Target, a Flavobacteriaceae polyketide cyclase/dehydrase/lipid transport protein: MPSSKSNINVHQTILVDAGINEVWKALAEDFDKIGEWSSGVNHSEGFGEPVNGSLCGERACKINAPGFSNAKERITVYDKNSYMLSYDLYEGVPSFVKSAEITWMLMPIKEKTQMRVVSKMRATGLLGFLMRGFMRSSTKNALRSMCEELAYYIENNKPHPKKMKAIEKFNKKKK

Starting binder, a 113-residue nanobody (VHH): DVQLVESGGGLVQPGGSLRLSCAASESISDINLLAWYRQGPGEQRELVAVIITEEFTNYADSVKGRFTISRDNAKNMVYLLMSNLRPEDTAVYYCNRRTTSPWGQGTQVTVSS

Predicted starting complex, target first:
Amino acid sequence: MPSSKSNINVHQTILVDAGINEVWKALAEDFDKIGEWSSGVNHSEGFGEPVNGSLCGERACKINAPGFSNAKERITVYDKNSYMLSYDLYEGVPSFVKSAEITWMLMPIKEKTQMRVVSKMRATGLLGFLMRGFMRSSTKNALRSMCEELAYYIENNKPHPKKMKAIEKFNKKKK
Amino acid sequence: DVQLVESGGGLVQPGGSLRLSCAASESISDINLLAWYRQGPGEQRELVAVIITEEFTNYADSVKGRFTISRDNAKNMVYLLMSNLRPEDTAVYYCNRRTTSPWGQGTQVTVSS
Repeated sequence: MPSSKSNINVHQTILVDAGINEVWKALAEDFDKIGEWSSGVNHSEGFGEPVNGSLCGERACKINAPGFSNAKERITVYDKNSYMLSYDLYEGVPSFVKSAEITWMLMPIKEKTQMRVVSKMRATGLLGFLMRGFMRSSTKNALRSMCEELAYYIENNKPHPKKMKAIEKFNKKKK
Repeated sequence: DVQLVESGGGLVQPGGSLRLSCAASESISDINLLAWYRQGPGEQRELVAVIITEEFTNYADSVKGRFTISRDNAKNMVYLLMSNLRPEDTAVYYCNRRTTSPWGQGTQVTVSS
């Protein structure tokens, strides 16, 4: 049991009332601007070499969660023709997490866009095994929030109320 | 790093079928995303099919309904079943997990009467 690996797979699907290119712009072209719409990210900036036509290859994020502060993510698949974005989280994970990969896929459905996200994390050792339920729940909640907040941002041209509250809290702490 | 080796290409008539295979040098059970790409003469490499975990597949519009990607984690294999092949499917087909990973030699598929 303690020596076994633990795979944590989570997915979410949401329908966005917007055209697929509008969704792709916010999700992938503006990869480095996640801090403008996600309540889980207080600040973000892009860096690194472009990947298959992206504007940047990586992003650094200041995370809005207890016990976490910074994360870095690297694009591993960027494909506008199939509307697929994949990246891995290579900094800011607990030591028992050996990999964390996220993939987004968009599909047009009439005048709207289906947005699917899949996350896979691999954890090892006894702590990885013991923490797997918590990590699954936390990741599921985070992905749901990201999907809802991104959809809101695109559909309304302004941040979700949860993001606005996060901005207020962050600005108070800066003082 | 895992090495992926493509095989199963060949010459086939329009309307025919082929199954491409991708053999991994290590276990693929921990690999989230596995995909097939193709590159026609003088063209850019394009994504054809992707499988994420065992639950999610996605396909390029040009092959949807005709191609099926699958994986066999026990055998460390990824497959692409191609049906109702057309001349425009002629290309070198590649298996990879990331566009940033080294590419293999690929396997040639030629659809010609």

The site lay mostly on the target's strands, where hydrophobic residues (V77, M84, M105, V118) sat among charged ones (D88, E101, R116, K120, R122). Numbering runs sequentially along each chain. All structures and binding effects here were model predictions, and experiments might show otherwise. Each variant was made from the parent sequence, meaning the best design up to that point.

## Variant 1

The changes were D to T at position 30 (CDR1), E to I at 55 and F to L at 56 (CDR2), and T to D at 100 (CDR3). On the target, D30 had touched R122 and formed a salt bridge with K5, F56 had met H11, R116 and V118, and T100 had met V51; E55 had no stable partner. Against the parent sequence, the variant was predicted to be far worse. It could not be placed reliably, leaving the cause unresolved.

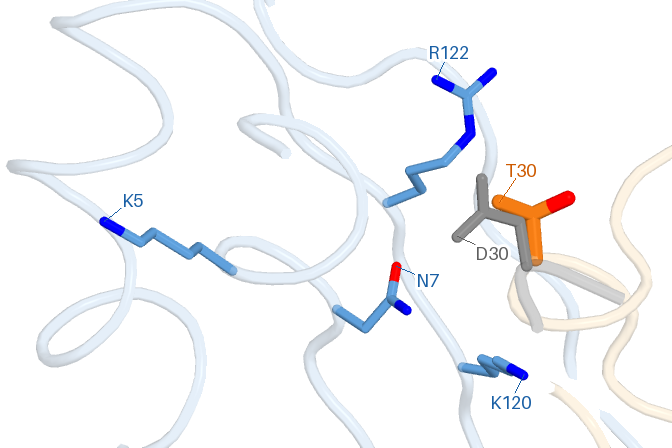
D to T at position 30, with the old side chain gray, the new one orange and target K5 and R122 blue. Each close-up shows one of several predicted models, with close polar atoms joined by dashes; the description keeps to bonds found in a majority of the models.

## Variant 2

I to M at position 31 (CDR1) came with I to V at 52 (CDR2). I31 had grazed target K120, and I52 had rested on T103, M105 and V118. The changes increased predicted affinity and were carried forward. V52 kept the same partners, while backbone hydrogen bonds appeared from M31 to target K120 and from N32 to target E101. CDR1 may have settled closer, through either change or both.

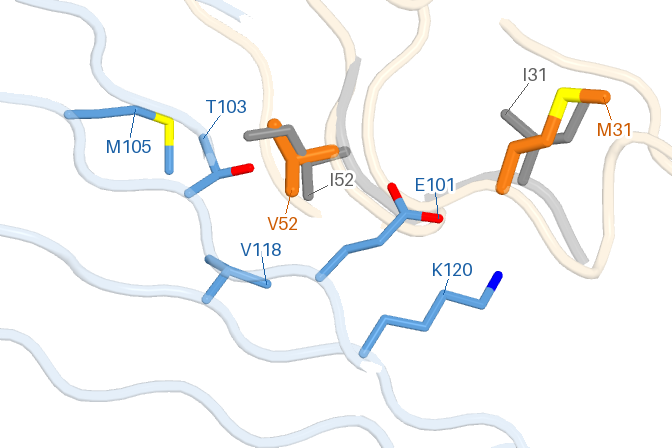
I to V at position 52 and I to M at 31, with target T103, M105, V118 and K120.

## Variant 3

F to L at position 56 replaced a ring lying against target H11, M105, R116 and V118. Modelled binding weakened relative to the parent sequence. L56 kept all but H11, suggesting that the ring's reach was useful.

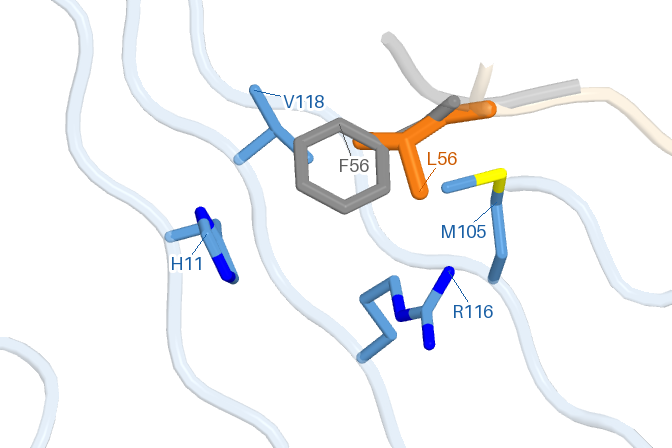
F to L at position 56, with target H11, M105, R116 and V118.

## Variant 4

CDR1 took N to R at position 32 and L to P at 33. N32 had hydrogen-bonded to target E101 and touched K120, while L33 had touched V77. The prediction was far worse than for the parent sequence, and no dependable pose emerged. Proline may have distorted the backbone, though arginine could also have contributed.

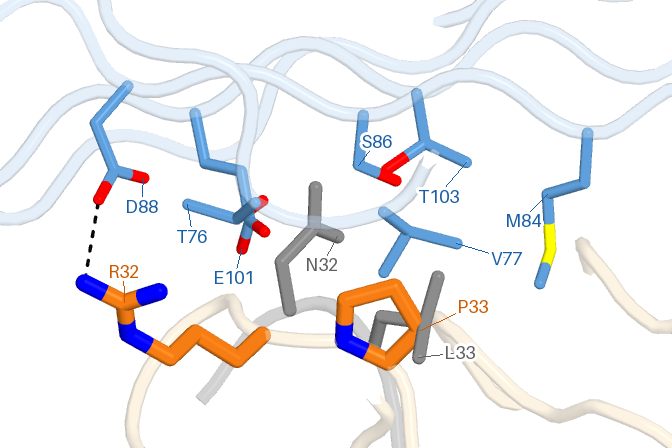
N to R at position 32 and L to P at 33, with target V77, M84, D88 and E101.

## Variant 5

S to I at position 29 replaced a CDR1 residue with backbone hydrogen bonds to target N7 and K120. The change left predicted affinity about the same and was not kept. I29 retained only the K120 bond. Losses elsewhere, including D30's salt bridge to target K5, may have been offset by new packing on target M105 and V117.

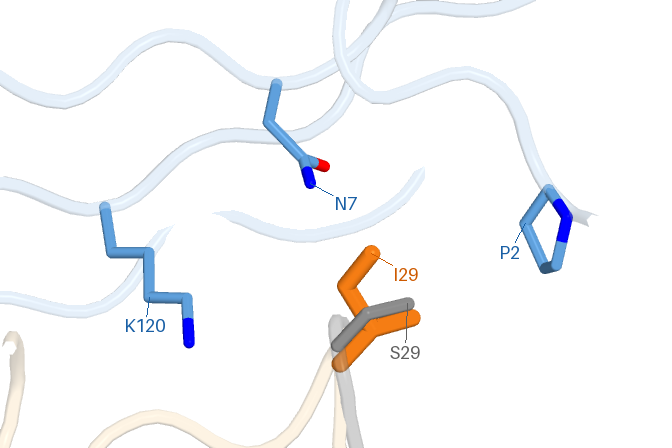
S to I at position 29, with target N7 and K120.

## Variant 6

T to S at position 100 removed a methyl group from the residue touching V51 in a target loop. Computed binding weakened relative to the parent sequence. S100 made no lasting contact, so the methyl probably supplied that hydrophobic packing.

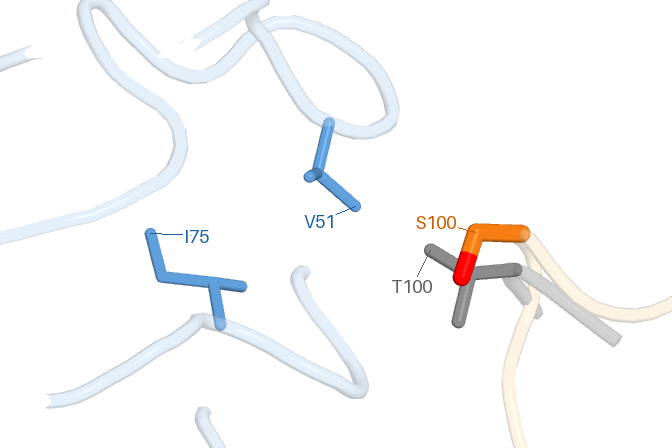
T to S at position 100, with target V51 and I75.

## Variant 7

T to S at position 99 altered a CDR3 residue hydrogen-bonded to the backbone of target T76. The variant was predicted to be worse than the parent sequence. S99 kept the same bonds, so the contacts did not explain the loss.

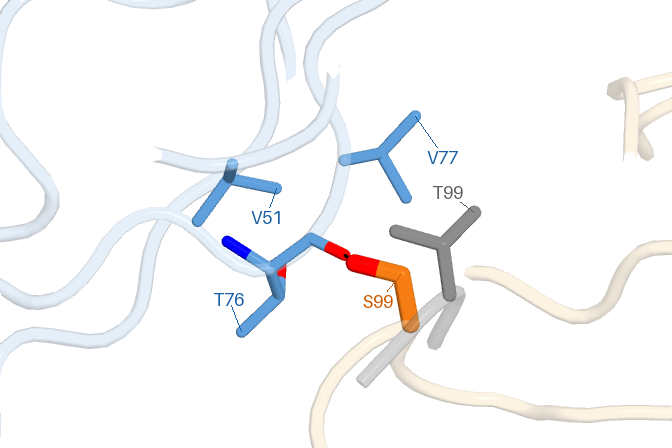
T to S at position 99, with target V51, T76 and V77.

## Variant 8

CDR3 took R to Q at position 98 and T to N at 99. Both old residues had contacted target T76, and R98 had formed a salt bridge with D88. The changes decreased predicted affinity. Q98 still touched T76 but lost the charge pair, N99 lost the hydrogen bonds, and some CDR1 contacts disappeared. Either change could have been responsible.

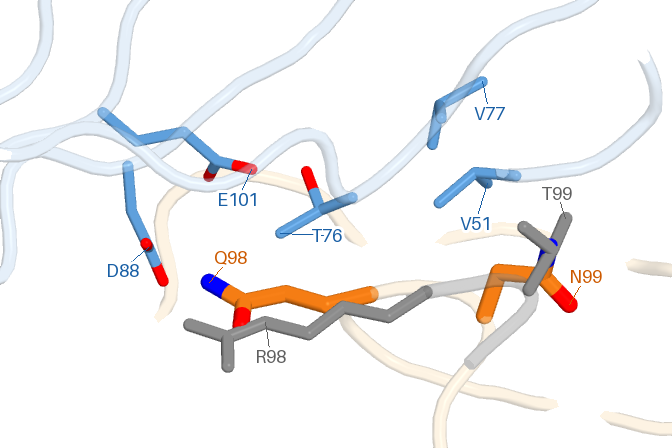
R to Q at position 98 and T to N at 99, with target T76 and D88.

## Variant 9

E to R at position 55 accompanied F to L at 56. E55 had brushed target H11, while F56 had covered H11, M105, R116 and V118. Predicted binding weakened relative to the parent sequence. R55 found no stable partner, and L56 only skimmed the target. Since leucine alone had been unfavorable, arginine's share was unclear.

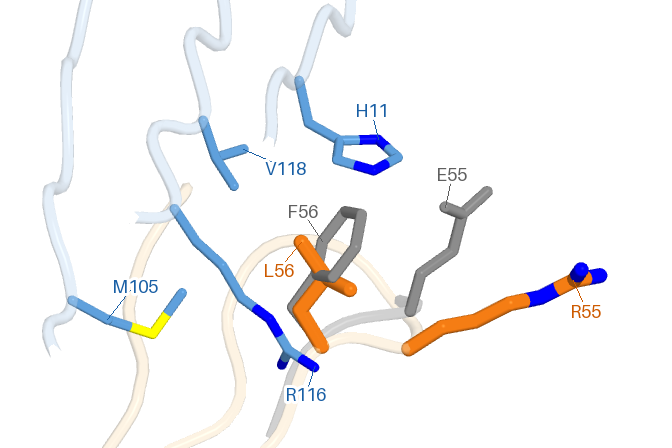
F to L at position 56 and E to R at 55, with target H11, M105, R116 and V118.

## Variant 10

T to Y at position 53 enlarged a CDR2 residue in light contact with target N9 and V118. The prediction was far worse than for the parent sequence, with no reliable placement. The long, rigid ring probably did not fit.

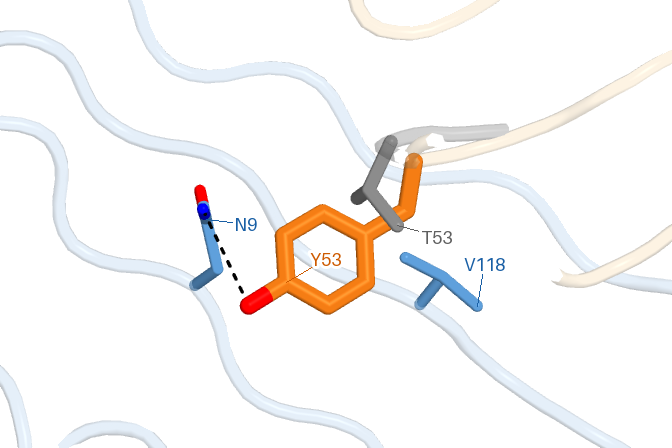
T to Y at position 53, with target N9 and V118.

## Variant 11

The changes were S to R at position 29, D to N at 30, N to W at 32 and T to Y at 99. The old CDR1 residues had engaged target K5, N7, E101, K120 and R122, and T99 had bonded to T76. Predicted affinity fell sharply, and the pose was uncertain. Several bulky side chains at once may have crowded the interface.

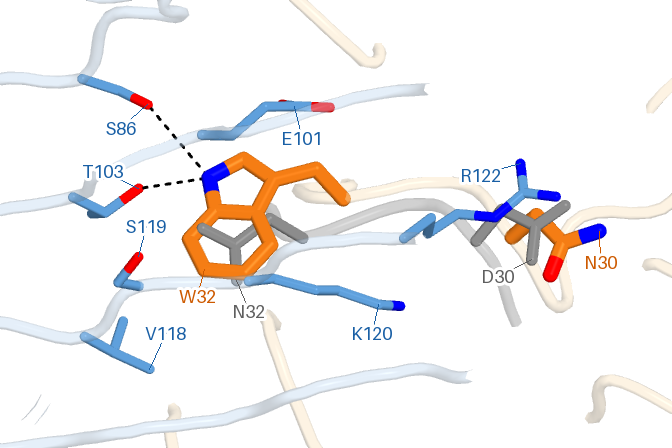
N to W at position 32 and D to N at 30, with target E101, K120 and R122.

## Variant 12

This variant combined S to F at position 29, D to N at 30, M to I at 31 and V to T at 52. The CDR1 residues had contacted target K5, N7, K120 and R122, while V52 had met T103, M105 and V118. Modelled binding weakened greatly relative to the parent sequence. Without a trustworthy pose, both a disturbed CDR1 and added polarity at 52 remained plausible causes.

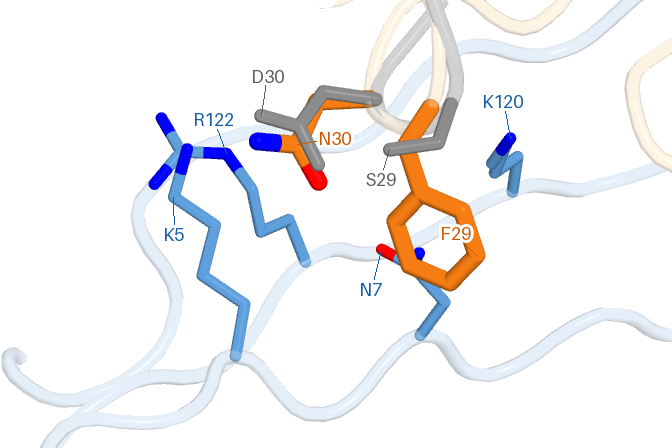
D to N at position 30 and S to F at 29, overlaid on the parent's pose, with target K5, N7, K120 and R122.

## Variant 13

CDR1 took I to D at position 28 and N to K at 32. I28 had grazed target K120, and N32 had touched it while hydrogen-bonding to E101. The variant was predicted to be roughly equivalent to the parent sequence and was not kept. D28 had no stable contact, while K32 lay against target E101 and formed a salt bridge with D88. Lost interactions, including D30's bridge to target K5, may have cancelled the gains.

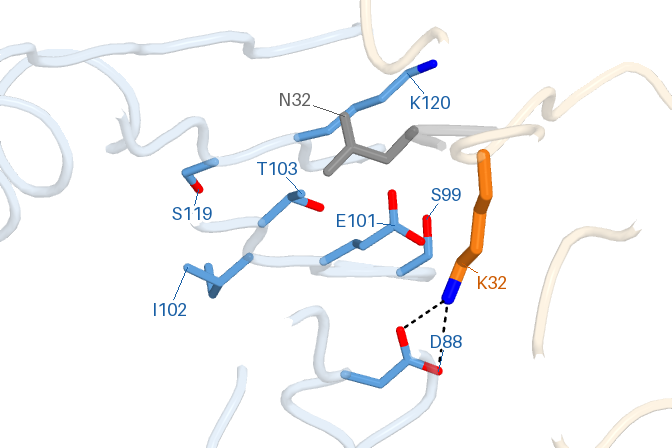
N to K at position 32, with target D88, E101 and K120.

## Variant 14

N to F at position 32 was made alone, replacing the amide that met target E101 and K120. The change increased predicted affinity and was carried forward. F32 spread across target E101, I102, T103, V118, S119 and K120. Laying a flat ring over these strands apparently outweighed losing the N32 hydrogen bonds and a salt bridge from binder R97 to target E101.

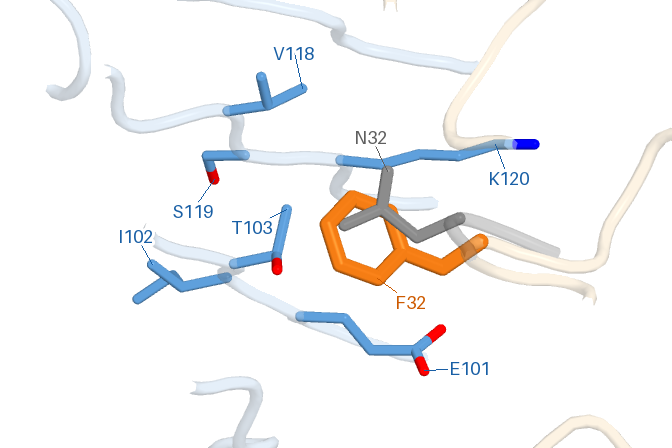
N to F at position 32, with target E101, T103, V118 and K120.

## Variant 15

D to N at position 30 neutralized a residue resting against target R122. Computed binding weakened relative to the parent sequence. N30 kept that contact, so the cost may have been longer-range attraction to this positively charged patch.

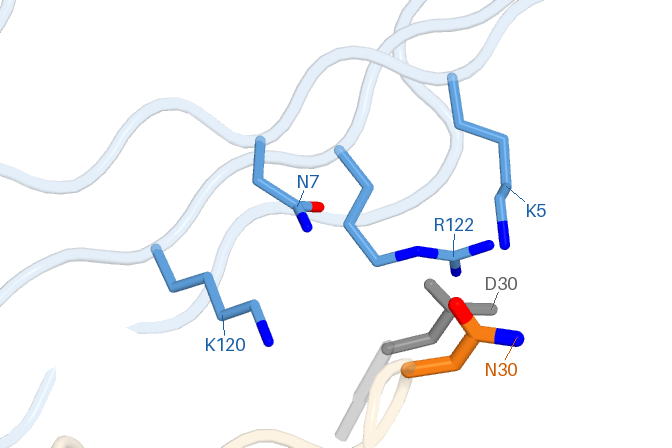
D to N at position 30, with target K5, K120 and R122.

## Variant 16

The changes were D to S at position 30, F to Y at 32, N to T at 58 (CDR2) and T to D at 100. On the target, D30 had touched R122, F32 the strands around T103 and V118, N58 the S82 backbone, and T100 V51. The prediction was far worse than for the parent sequence. Y32 gained hydrogen bonds but packed less broadly, T58 met target M105, S30 only brushed R122, and D100 left V51. Lost packing probably mattered, though no change was isolated.

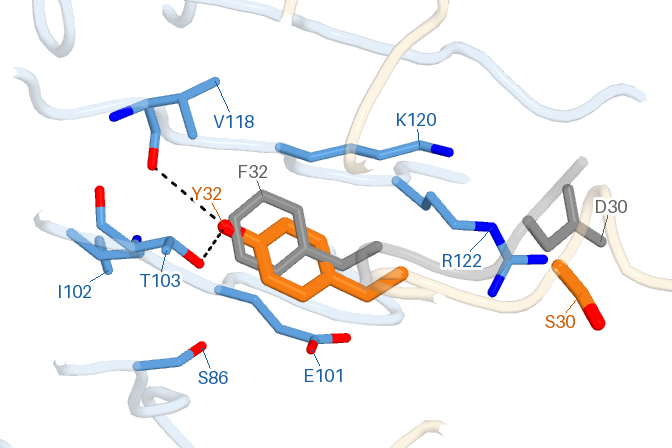
F to Y at position 32 and D to S at 30, with target T103, V118, K120 and R122.

## Variant 17

This variant combined D to N at position 30, T to I at 53, F to I at 56 and T to D at 99. On the target, D30 had touched R122, T53 had grazed N9, F56 had met H11, M105 and V118, and T99 had bonded to T76. The changes increased predicted affinity and were all kept.

I53 packed against target N9, V118 and K120, while I56 retained H11 and V118. D99 kept the backbone pairing with target T76, touched V77 and hydrogen-bonded to the Y78 backbone. N30 gained a backbone bond to target K120 as S29 and M31 lost theirs. Because N30 alone had been unfavorable, the gain likely came from the other changes or their combination.

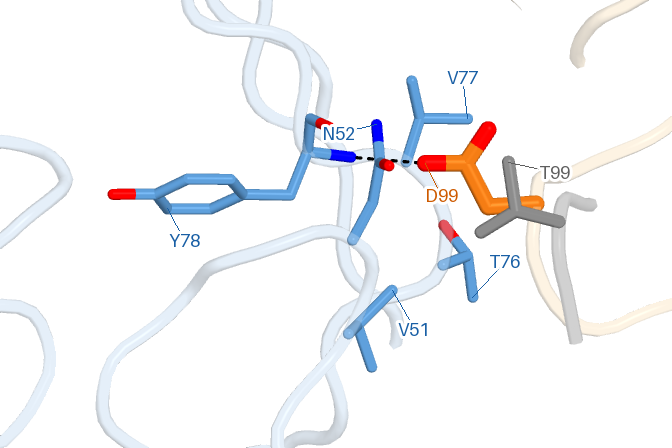
T to D at position 99, with target T76, V77 and Y78.

## What the predictions favored

Variant 17 was the best overall, with far better predicted binding than the start: DVQLVESGGGLVQPGGSLRLSCAASESISNMFLLAWYRQGPGEQRELVAVIVIEEITNYADSVKGRFTISRDNAKNMVYLLMSNLRPEDTAVYYCNRRDTSPWGQGTQVTVSS

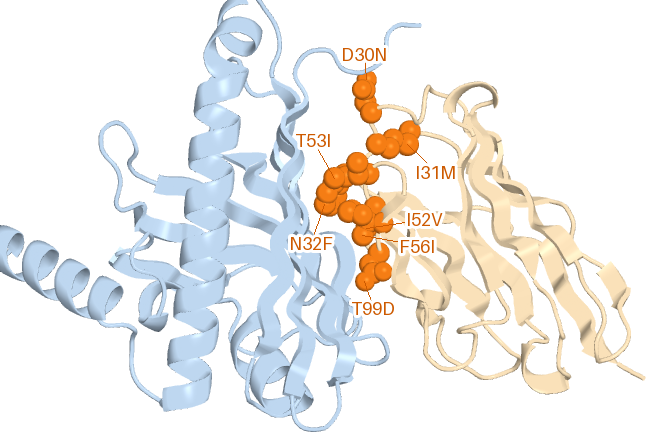
The final complex, with the target pale blue, the binder pale orange and side chains that differ from the start as orange spheres.

The predictions favored hydrophobic coverage of the target's strands, most clearly by phenylalanine at binder position 32. Binder L33, L47 and V50 gathered around target M84, while compact, branched V52, I53 and I56 surrounded V118. At 56, the favored designs kept contact with target H11, which leucine lost.

In CDR3, they favored R98 paired with target D88, a residue at 99 that preserved backbone pairing with T76, and threonine at 100 against V51. At position 30, beside target R122, aspartate was preferred in isolation, though asparagine was accepted in combination.

The single changes to avoid were tyrosine at 53, leucine at 56 and serine at 99 or 100. Proline at 33, aspartate at 100 and several bulky CDR1 changes together also accompanied large predicted losses, but were seen only alongside other changes.